The site on this target, a xylose isomerase-like TIM barrel domain-containing protein from Sphingomonadales, poses a mixed chemical problem. It is built largely from loops, where aromatic and aliphatic side chains lie among acidic groups and exposed backbone, so a binder has to cover nonpolar surface without stranding the polar groups beside it. All structures and effects described here are computational predictions, unconfirmed by experiment.

Target sequence: MRKLALHQITMTEGGPDNLVRFAAETGLDGVCLFTSTPLDANGRDMFPVVDPTAAPSFKRLLRHHDVRIINAEYFPVMAELDVAQYLPGISLAAKLGAKRVVTHIHESAKPRAEDQLTKLCTIALDHELEVGLEFTGFAAGCNSLANAIALHDRVDQPNLKIAIDALHLFRTGGTLEQLQAIDPATIGYAQLCDGPDFRLSKNYLDEAMNRMIPGEGVFPLKKMVALLGPHVDIDIEVPNFANPARSSAKPWAQRAVTGSRYLFD

Starting minibinder, 83 residues: DSEIAEEADELDEAMSEALSMDIDDAEEELEEFKDQLNELFEEIPESDDEDAPKLFQAFWMLLMFFMYVQMRIRERRRDDDDD

Co-folded model of the target and the binder:
């Protein structure tokens, strides 16, 4: 059965505990949240991460609310970084019962990208985790649906799944026809947002940081979701950092949840 | 290109400084940071620098930092308005 989850970047206020409580209040099955982030110049996490020492109490919070972690962020394959360095964040994700960890492929050297992604999948598999491969126009090593399919097939790991982010799909030239041609078992999850037009956008960067509520734009989200298999989890990811009036965490997140549920009627 | 890399480092430093600026000044700087990020995003593919892929990676890290900076400034404004 498909799980419906809220991404932490949609509602950052109050940290991961508040995200879990809100997911429960709105009848969601899960959350997607950070167990690893890039660090700022002072060595602090860029986004709130579940404190590893609080993992037992956080796990009880998840159980109490019947909320699961669907995707744990963020484990990109980067030039000159060994994915083994992610072991603490991967271990935390597993300890908290996450289904998968998420990666982007920024490494553009194909042999190294394949090697590091394989290594990430091996580490994740040892922790009983899937790996979600999310292509974006911002990640040189995997910047389209076609490239994600090719990389998935070459790496050929049993726990590797493709992620379909609606914005990234349409802004990198992906089509519903391409999506329909994929073996549905290859796709692990999709991320919902909307956009002001269906064509390639000159404002892709701004759109990625300030996403539209599902149903308020023109992306063919209902058709997209209908092409996904019933096993494909849905992650509501609608950051909005630039508009203070819209960035009230709870009302904005509620609109994102409501719009997303309407697509499944 | 070392010029593009220097621009990225300067933007990173400016965004770091904005975290402790007066909140009105910090909010004014956010639009400038966004414009600089857009410029960097447009410049990297036009460079003949063999390091372009590493420049894209650095750009991505800078973009994530910008989202963090926006989040923190928004939190400061919310706290200030509650006073």
């Amino acid at each position: 059965m498909r799980k419906l989850a809220l991404h932490q970047i949609t509602m950052t206020e109050g940290g991961p505990d508040n995200l879990v409580r809100f997911a429960a209040e709105t009848g969601l099955d899960g959350v997607c949240l950070f167990t690893s982030t890039p660090l700022d110049a002072n060595g602090r996490d860029m986004f709130p991460v579940v404190d590893p020492t609080a993992a037992p109490s956080f796990k009880r919070l998840l159980r109490h609310h019947d909320v699961r972690i669907i995707n744990a962020e963020y484990f990109p394959v980067m030039a000159e970084l060994d994915v083994a360095q992610y072991l603490p964040g991967i271990s935390l994700a597993a300890k908290l019962g996450a289904k998968r960890v998420v990666t982007h492929i920024h490494e553009s050297a194909k042999p190294r990208a394949e090697d590091q992604l394989t290594k990430l999948c091996t580490i994740a598999l040892d922790h009983e985790l899937e790996v979600g491969l999310e292509f974006t126009g911002f990640a040189a090593g995997c910047n389209s649906l076609a490239n994600a399919i090719a990389l998935h097939d070459r790496v050929d790991q049993p726990n590797l799944k493709i992620a379909i982010d609606a914005l990234h799909l349409f802004r990198t030239g992906g089509t519903l026809e391409q999506l329909q041609a994929i073996d549905p078992a290859t796709i692990g999850y999709a991320q919902l947002c909307d956009g002001p037009d269906f064509r390639l956008s000159k404002n892709y960067l701004d759109e990625a940081m300030n996403r539209m509520i599902p149903g308020e734009g023109v992306f063919p989200l209902k058709k997209m979701v209908a092409l996904l298999g019933p096993h494909v989890d849905i992650d509501i990811e609608v950051p909005n950092f630039a508009n203070p009036a819209r960035s009230s965490a709870k009302p904005w997140a509620q609109r994102a949840v409501t719009g997303s549920r309407y697509l499944f009627d | 290109d070392s010029e593009i890399a220097e621009e990225a480092d300067e933007l990173d430093e400016a965004m770091s400084e904005a975290l402790s600026m007066d909140i009105d000044d910090a909010e004014e700087e956010l639009e400038e940071f966004k414009d600089q990020l857009n410029e960097l995003f447009e410049e990297i593919p036009e460079s003949d620098d063999e390091d372009a892929p590493k420049l894209f990676q650095a750009f991505w890290m800078l973009l994530m930092f910008f989202m963090y900076v926006q989040m923190r400034i928004r939190e400061r404004r919310r706290d200030d308005d509650d006073d």

The binder engages mainly through helix 3, with support from helix 2. Each variant carries a mutation in the binder and is compared with the reference, the best design up to that point, which is initially the starting sequence.

Q57I, in helix 3, is strongly disfavored by the calculation. The glutamine lies against target M78, A79 and H106 and hydrogen bonds to the A79 backbone. With isoleucine, the binder cannot be placed reliably on the target. A hydrocarbon side chain cannot form that bond, which may explain the result.

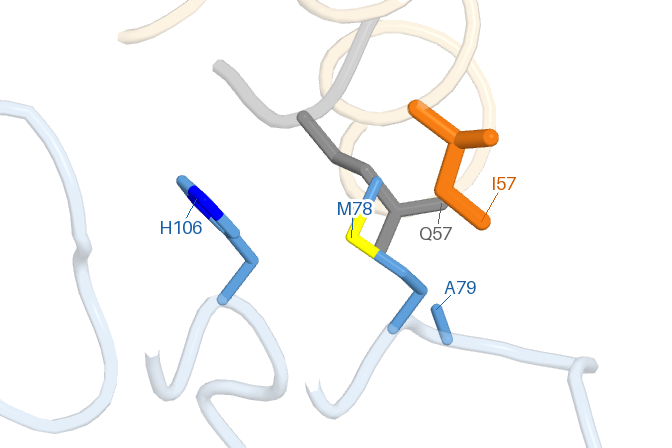
Q57I beside target M78, A79 and H106, with the old side chain in gray, the new one in orange and target residues in blue. Only one of the repeated predictions is pictured each time, with dashes for its possible hydrogen bonds; the discussion ignores those that don't recur across predictions.

With M71Y, further along helix 3, computed binding goes down sharply. Tyrosine keeps methionine's contacts with target T12 and F47 and adds P48, but the binder shifts. Binder K54 loses its salt bridge to target E80, and binder Q57 its packing against target A79. The rigid ring seems to fit only at the expense of the other end of the helix.

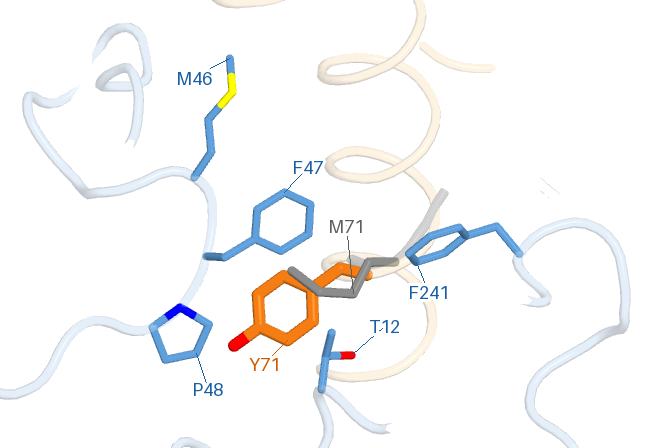
M71Y among target T12, M46, F47, P48 and F241.

F56M, also in helix 3, is predicted to improve binding. Phenylalanine has no consistent partner, and methionine only grazes target F138. Elsewhere, binder M64 gains contact with target F47, binder F65 reaches target D40, and binder R74 hydrogen bonds to the backbone of target F241. The flexible side chain may let the helix settle more closely. F56M is carried forward as the reference.

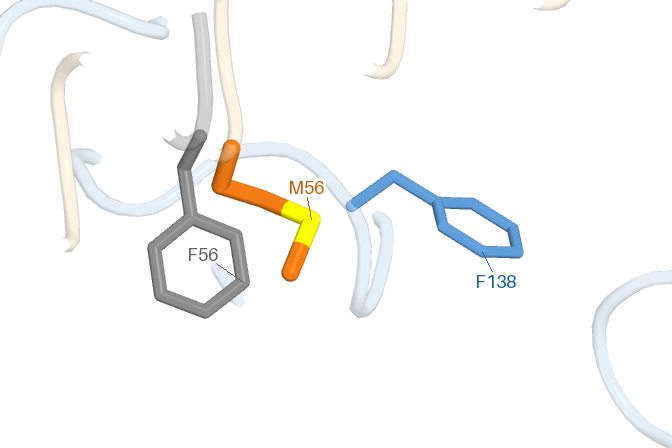
F56M next to target F138.

F41Y, in helix 2, leaves computed binding essentially unchanged. Either ring rests against target F138 and L205, suggesting that the hydroxyl is tolerated but adds little. A distant salt bridge appears between binder R78 and target E13 without a net benefit, and the mutation is not retained.

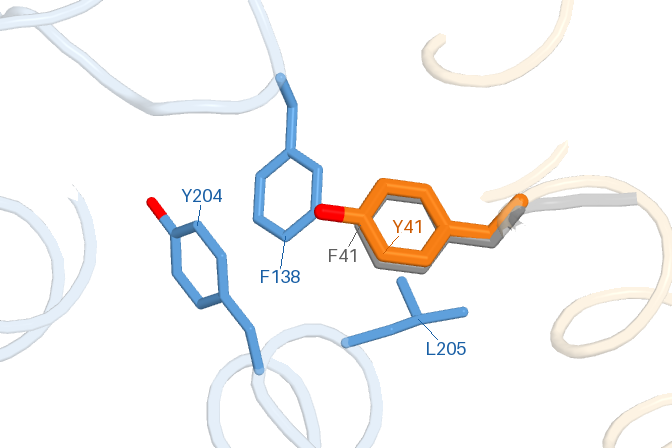
F41Y with target F138, Y204 and L205.

The modelled interaction gets much weaker with Q57L. Whereas glutamine meets target M78, A79 and H106, the leucine variant has no dependable bound arrangement. Leucine suits a helix better than isoleucine does, so their shared inability to hydrogen bond to the target A79 backbone is a likelier cause than helix strain.

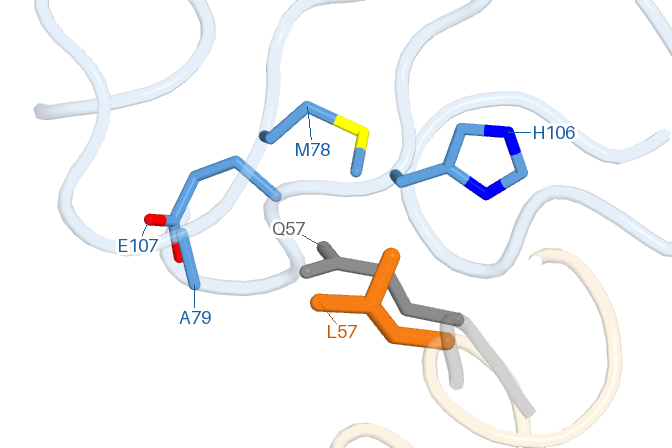
Q57L near target M78, A79, H106 and E107.

K34P, in helix 2, is expected to hurt considerably. In the reference, the lysine makes only glancing contact with target D206 and M209, and proline keeps just the former. Contacts also rearrange along helix 3, where binder Y68 gains a hydrogen bond to target D40 and binder R74 leaves target P244. Proline lacks the amide hydrogen that a helix needs, so backbone distortion probably matters more than the missing lysine.

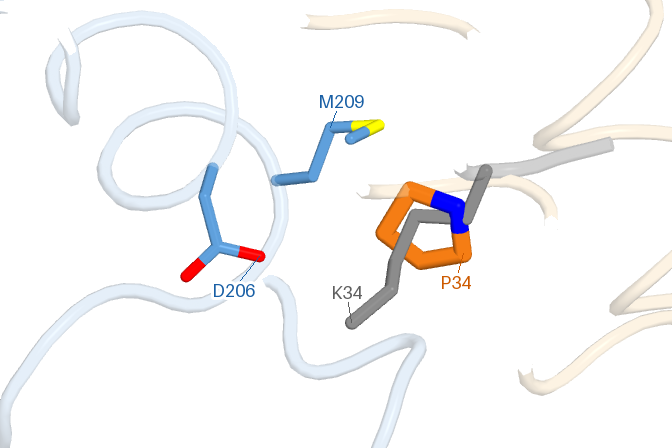
K34P opposite target D206 and M209.

R74F, late in helix 3, is predicted to impair binding. Arginine hydrogen bonds to the backbone of target F241 and lies along target P244 and S247. Phenylalanine instead meets target A245 and R246. This loop appears better served by a long hydrogen-bond donor than by a nonpolar ring.

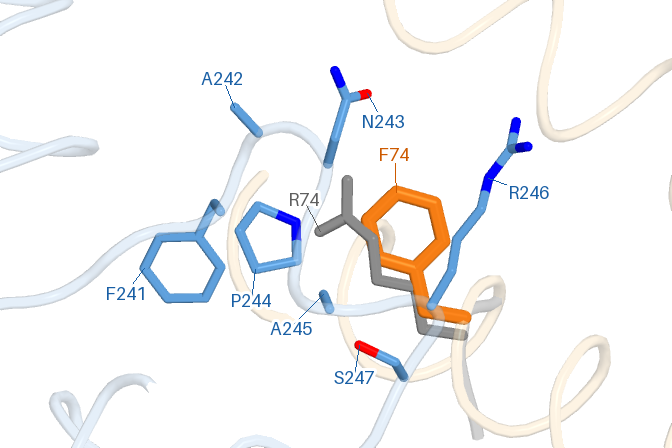
R74F alongside the target loop from F241 to S247.

Computed binding goes down with M67F, in helix 3. Methionine fits among target I9, M209 and F241. Phenylalanine keeps the latter two but loses I9, and binder M64 parts from target F47. A flexible chain plausibly follows this nonpolar recess better than a flat ring can.

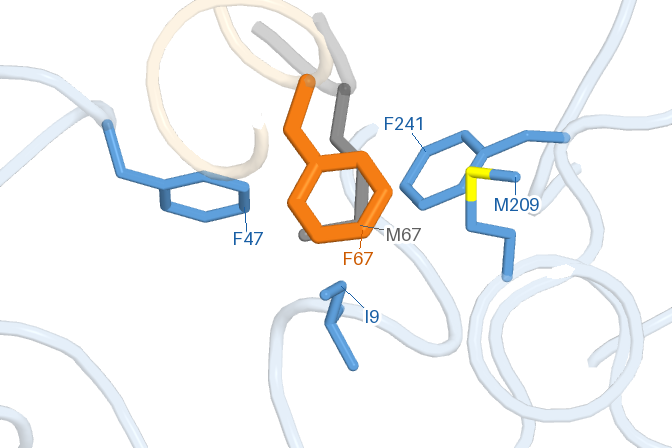
M67F among target I9, F47, M209 and F241.

The calculation heavily disfavors F59Y, in helix 3. Phenylalanine sits firmly against target L205, whereas tyrosine scarcely reaches it. The added hydroxyl may be hard to accommodate in nonpolar surroundings, although this local change alone does not explain so large an effect.

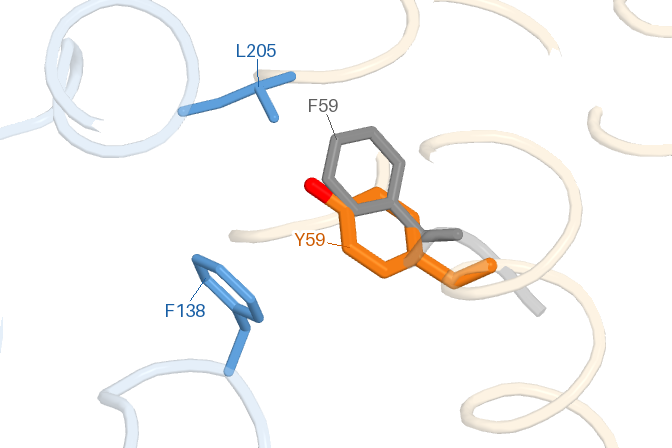
F59Y near target F138 and L205.

L37Y, in helix 2, makes the modelled interaction far weaker. Leucine only brushes target L205, while tyrosine engages both L205 and F138, and the binder moves. Binder F59 loses target L205, binder Q57 loses its hydrogen bond to target A79, and the salt bridge from binder K54 to target E80 breaks. The larger ring apparently displaces more valuable interactions than it makes.

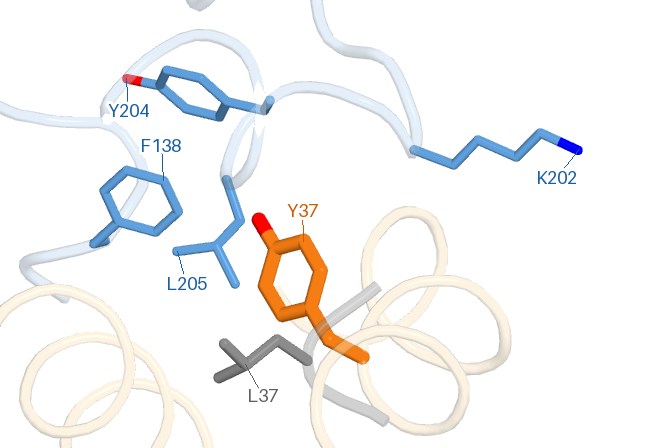
L37Y with target F138, K202, Y204 and L205, the old binder superimposed on the new pose.

F41L is predicted to impair binding severely. Phenylalanine spans target F138 and L205, but leucine reaches only L205, and binder F65 also loses target D40. Taken with the neutral tyrosine variant, this suggests that the position needs an aromatic ring large enough to bridge the patch.

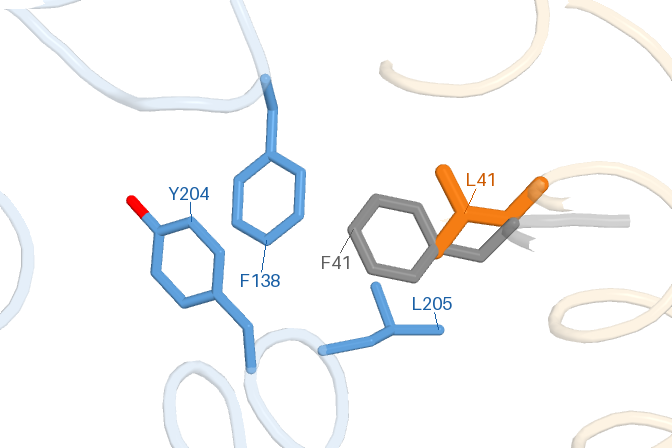
F41L facing target F138, Y204 and L205.

With M56P, computed binding falls steeply. Methionine's light contact with target F138 disappears and the binder changes position, separating binder P53 from target S108, binder K54 from target E80, and binder M64 from target P38. Since the original phenylalanine also lacks a steady partner, the likely cause is that proline distorts the beginning of helix 3.

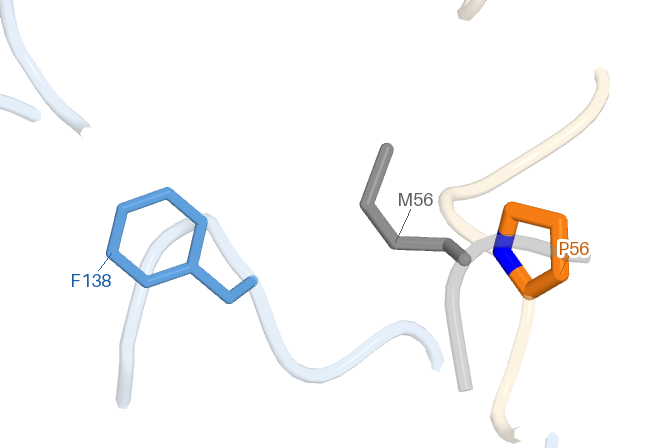
M56P beside target F138.

W60V, in helix 3, has no clear effect on predicted binding. Tryptophan hydrogen bonds to target Y74 and contacts target H104, H106 and F138, of which valine keeps only H106. Other helix 3 contacts are both gained and lost, and they do not explain why removing so large a ring costs so little. The reference keeps W60.

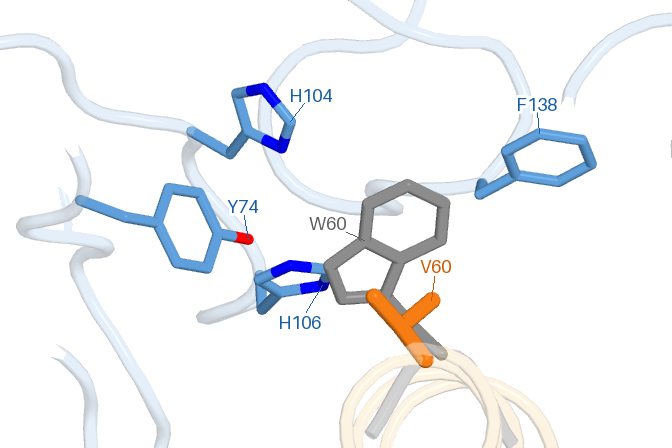
W60V among target Y74, H104, H106 and F138.

Q70Y, in helix 3, is favored by the calculation. Glutamine contacts only target F241, whereas tyrosine extends over F241, A242 and P244 and hydrogen bonds to the A242 backbone. Helix 2 also joins in, with binder E27 meeting target P244 and A245 and binder L30 meeting target P244. Broader coverage of this loop seems to outweigh the losses, which include the bond from binder R74 to target F241. The reference becomes F56M+Q70Y.

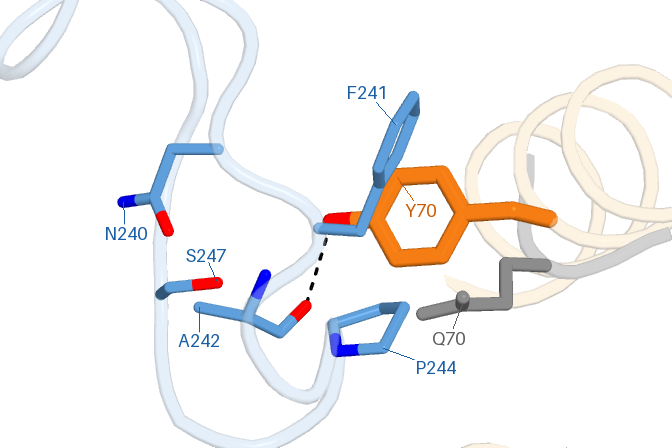
Q70Y with target N240, F241, A242, P244 and S247.

On this background, F41Y again leaves the modelled interaction about the same. Tyrosine keeps target F138 and L205 but gives up Y204, while binder P53 gains target A140. The two rings appear interchangeable here, and phenylalanine stays.

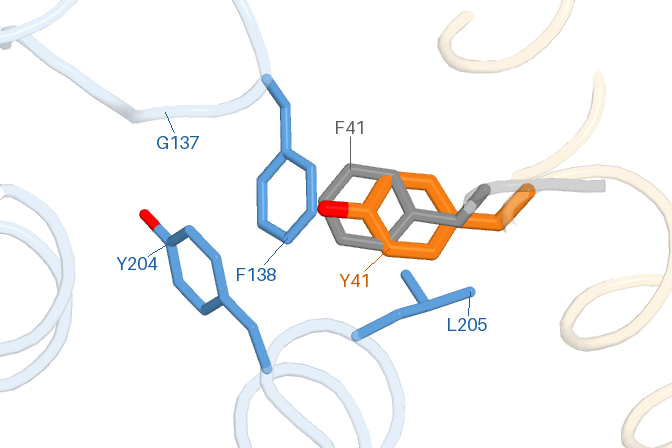
F41Y near target G137, F138, Y204 and L205.

I4T, in helix 1, is expected neither to help nor to hurt. Neither side chain makes lasting contact with the target, which fits the neutral result. A hydrogen bond appears between binder N38 and target D206 with no evident advantage, and the reference is unchanged.

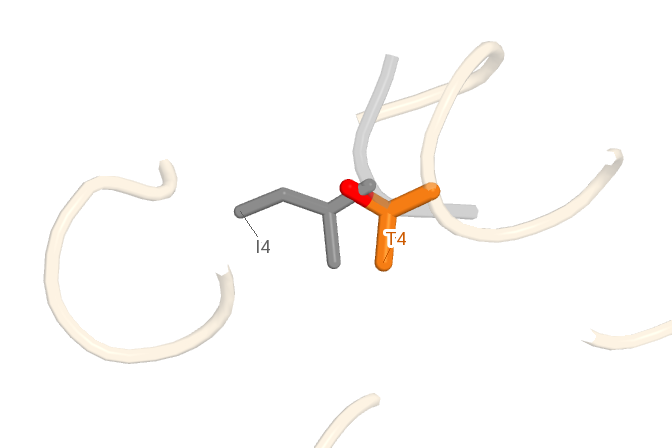
I4T, with no target residue close enough to be drawn.

F66V, in helix 3, greatly weakens the modelled interaction. Phenylalanine leans on target F241, while valine contacts target M209 instead. Despite some gains elsewhere, binder E27 and L30 lose their hold on the target loop around P244. The large ring may brace helices 2 and 3 against that loop in a way that a short, branched side chain cannot.

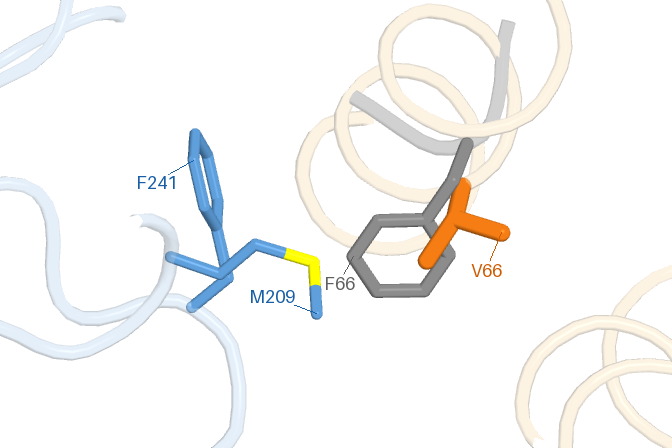
F66V beside target M209 and F241.

The best design overall is F56M+Q70Y, which is predicted to bind far better than the starting sequence and has a confidently modelled interface.

Final sequence: DSEIAEEADELDEAMSEALSMDIDDAEEELEEFKDQLNELFEEIPESDDEDAPKLMQAFWMLLMFFMYVYMRIRERRRDDDDD

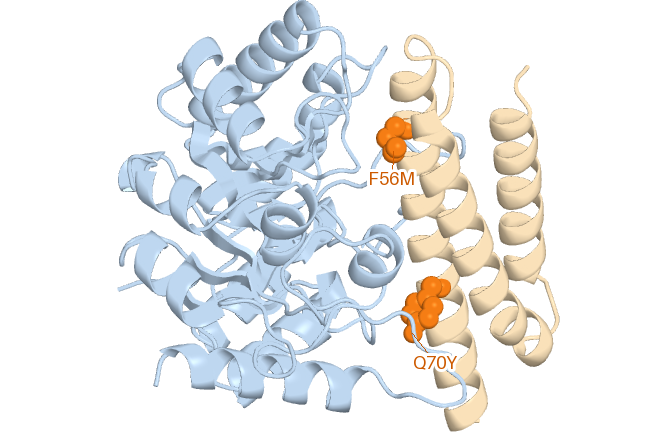
The final complex, with the target in pale blue, the binder in pale orange and the side chains changed by F56M+Q70Y as orange spheres.

The predictions favor a binder that lays a nonpolar helical face across this site and hydrogen bonds to target backbone near both ends. At one end, binder position 57 calls for glutamine, which can bond to target A79, beside a flexible methionine at 56. At the other, the target loop from F241 to S247 is best met by a large ring at binder position 66, tyrosine at 70 and arginine at 74. The target patch around F138 and L205 favors phenylalanine or tyrosine at binder position 41 and phenylalanine at 59, while methionines at binder positions 67 and 71 suit the surface near target I9, T12 and F47. Binder W60, despite its extensive contacts, tolerates valine.

The calculations argue against aliphatic replacements for binder Q57, proline at helical positions 34 and 56, smaller side chains at 41 and 66, a hydroxyl on the ring at 59, and aromatic bulk at 37, 67, 71 and 74. Extra local contact is not expected to help when it moves the binder away from its established interactions.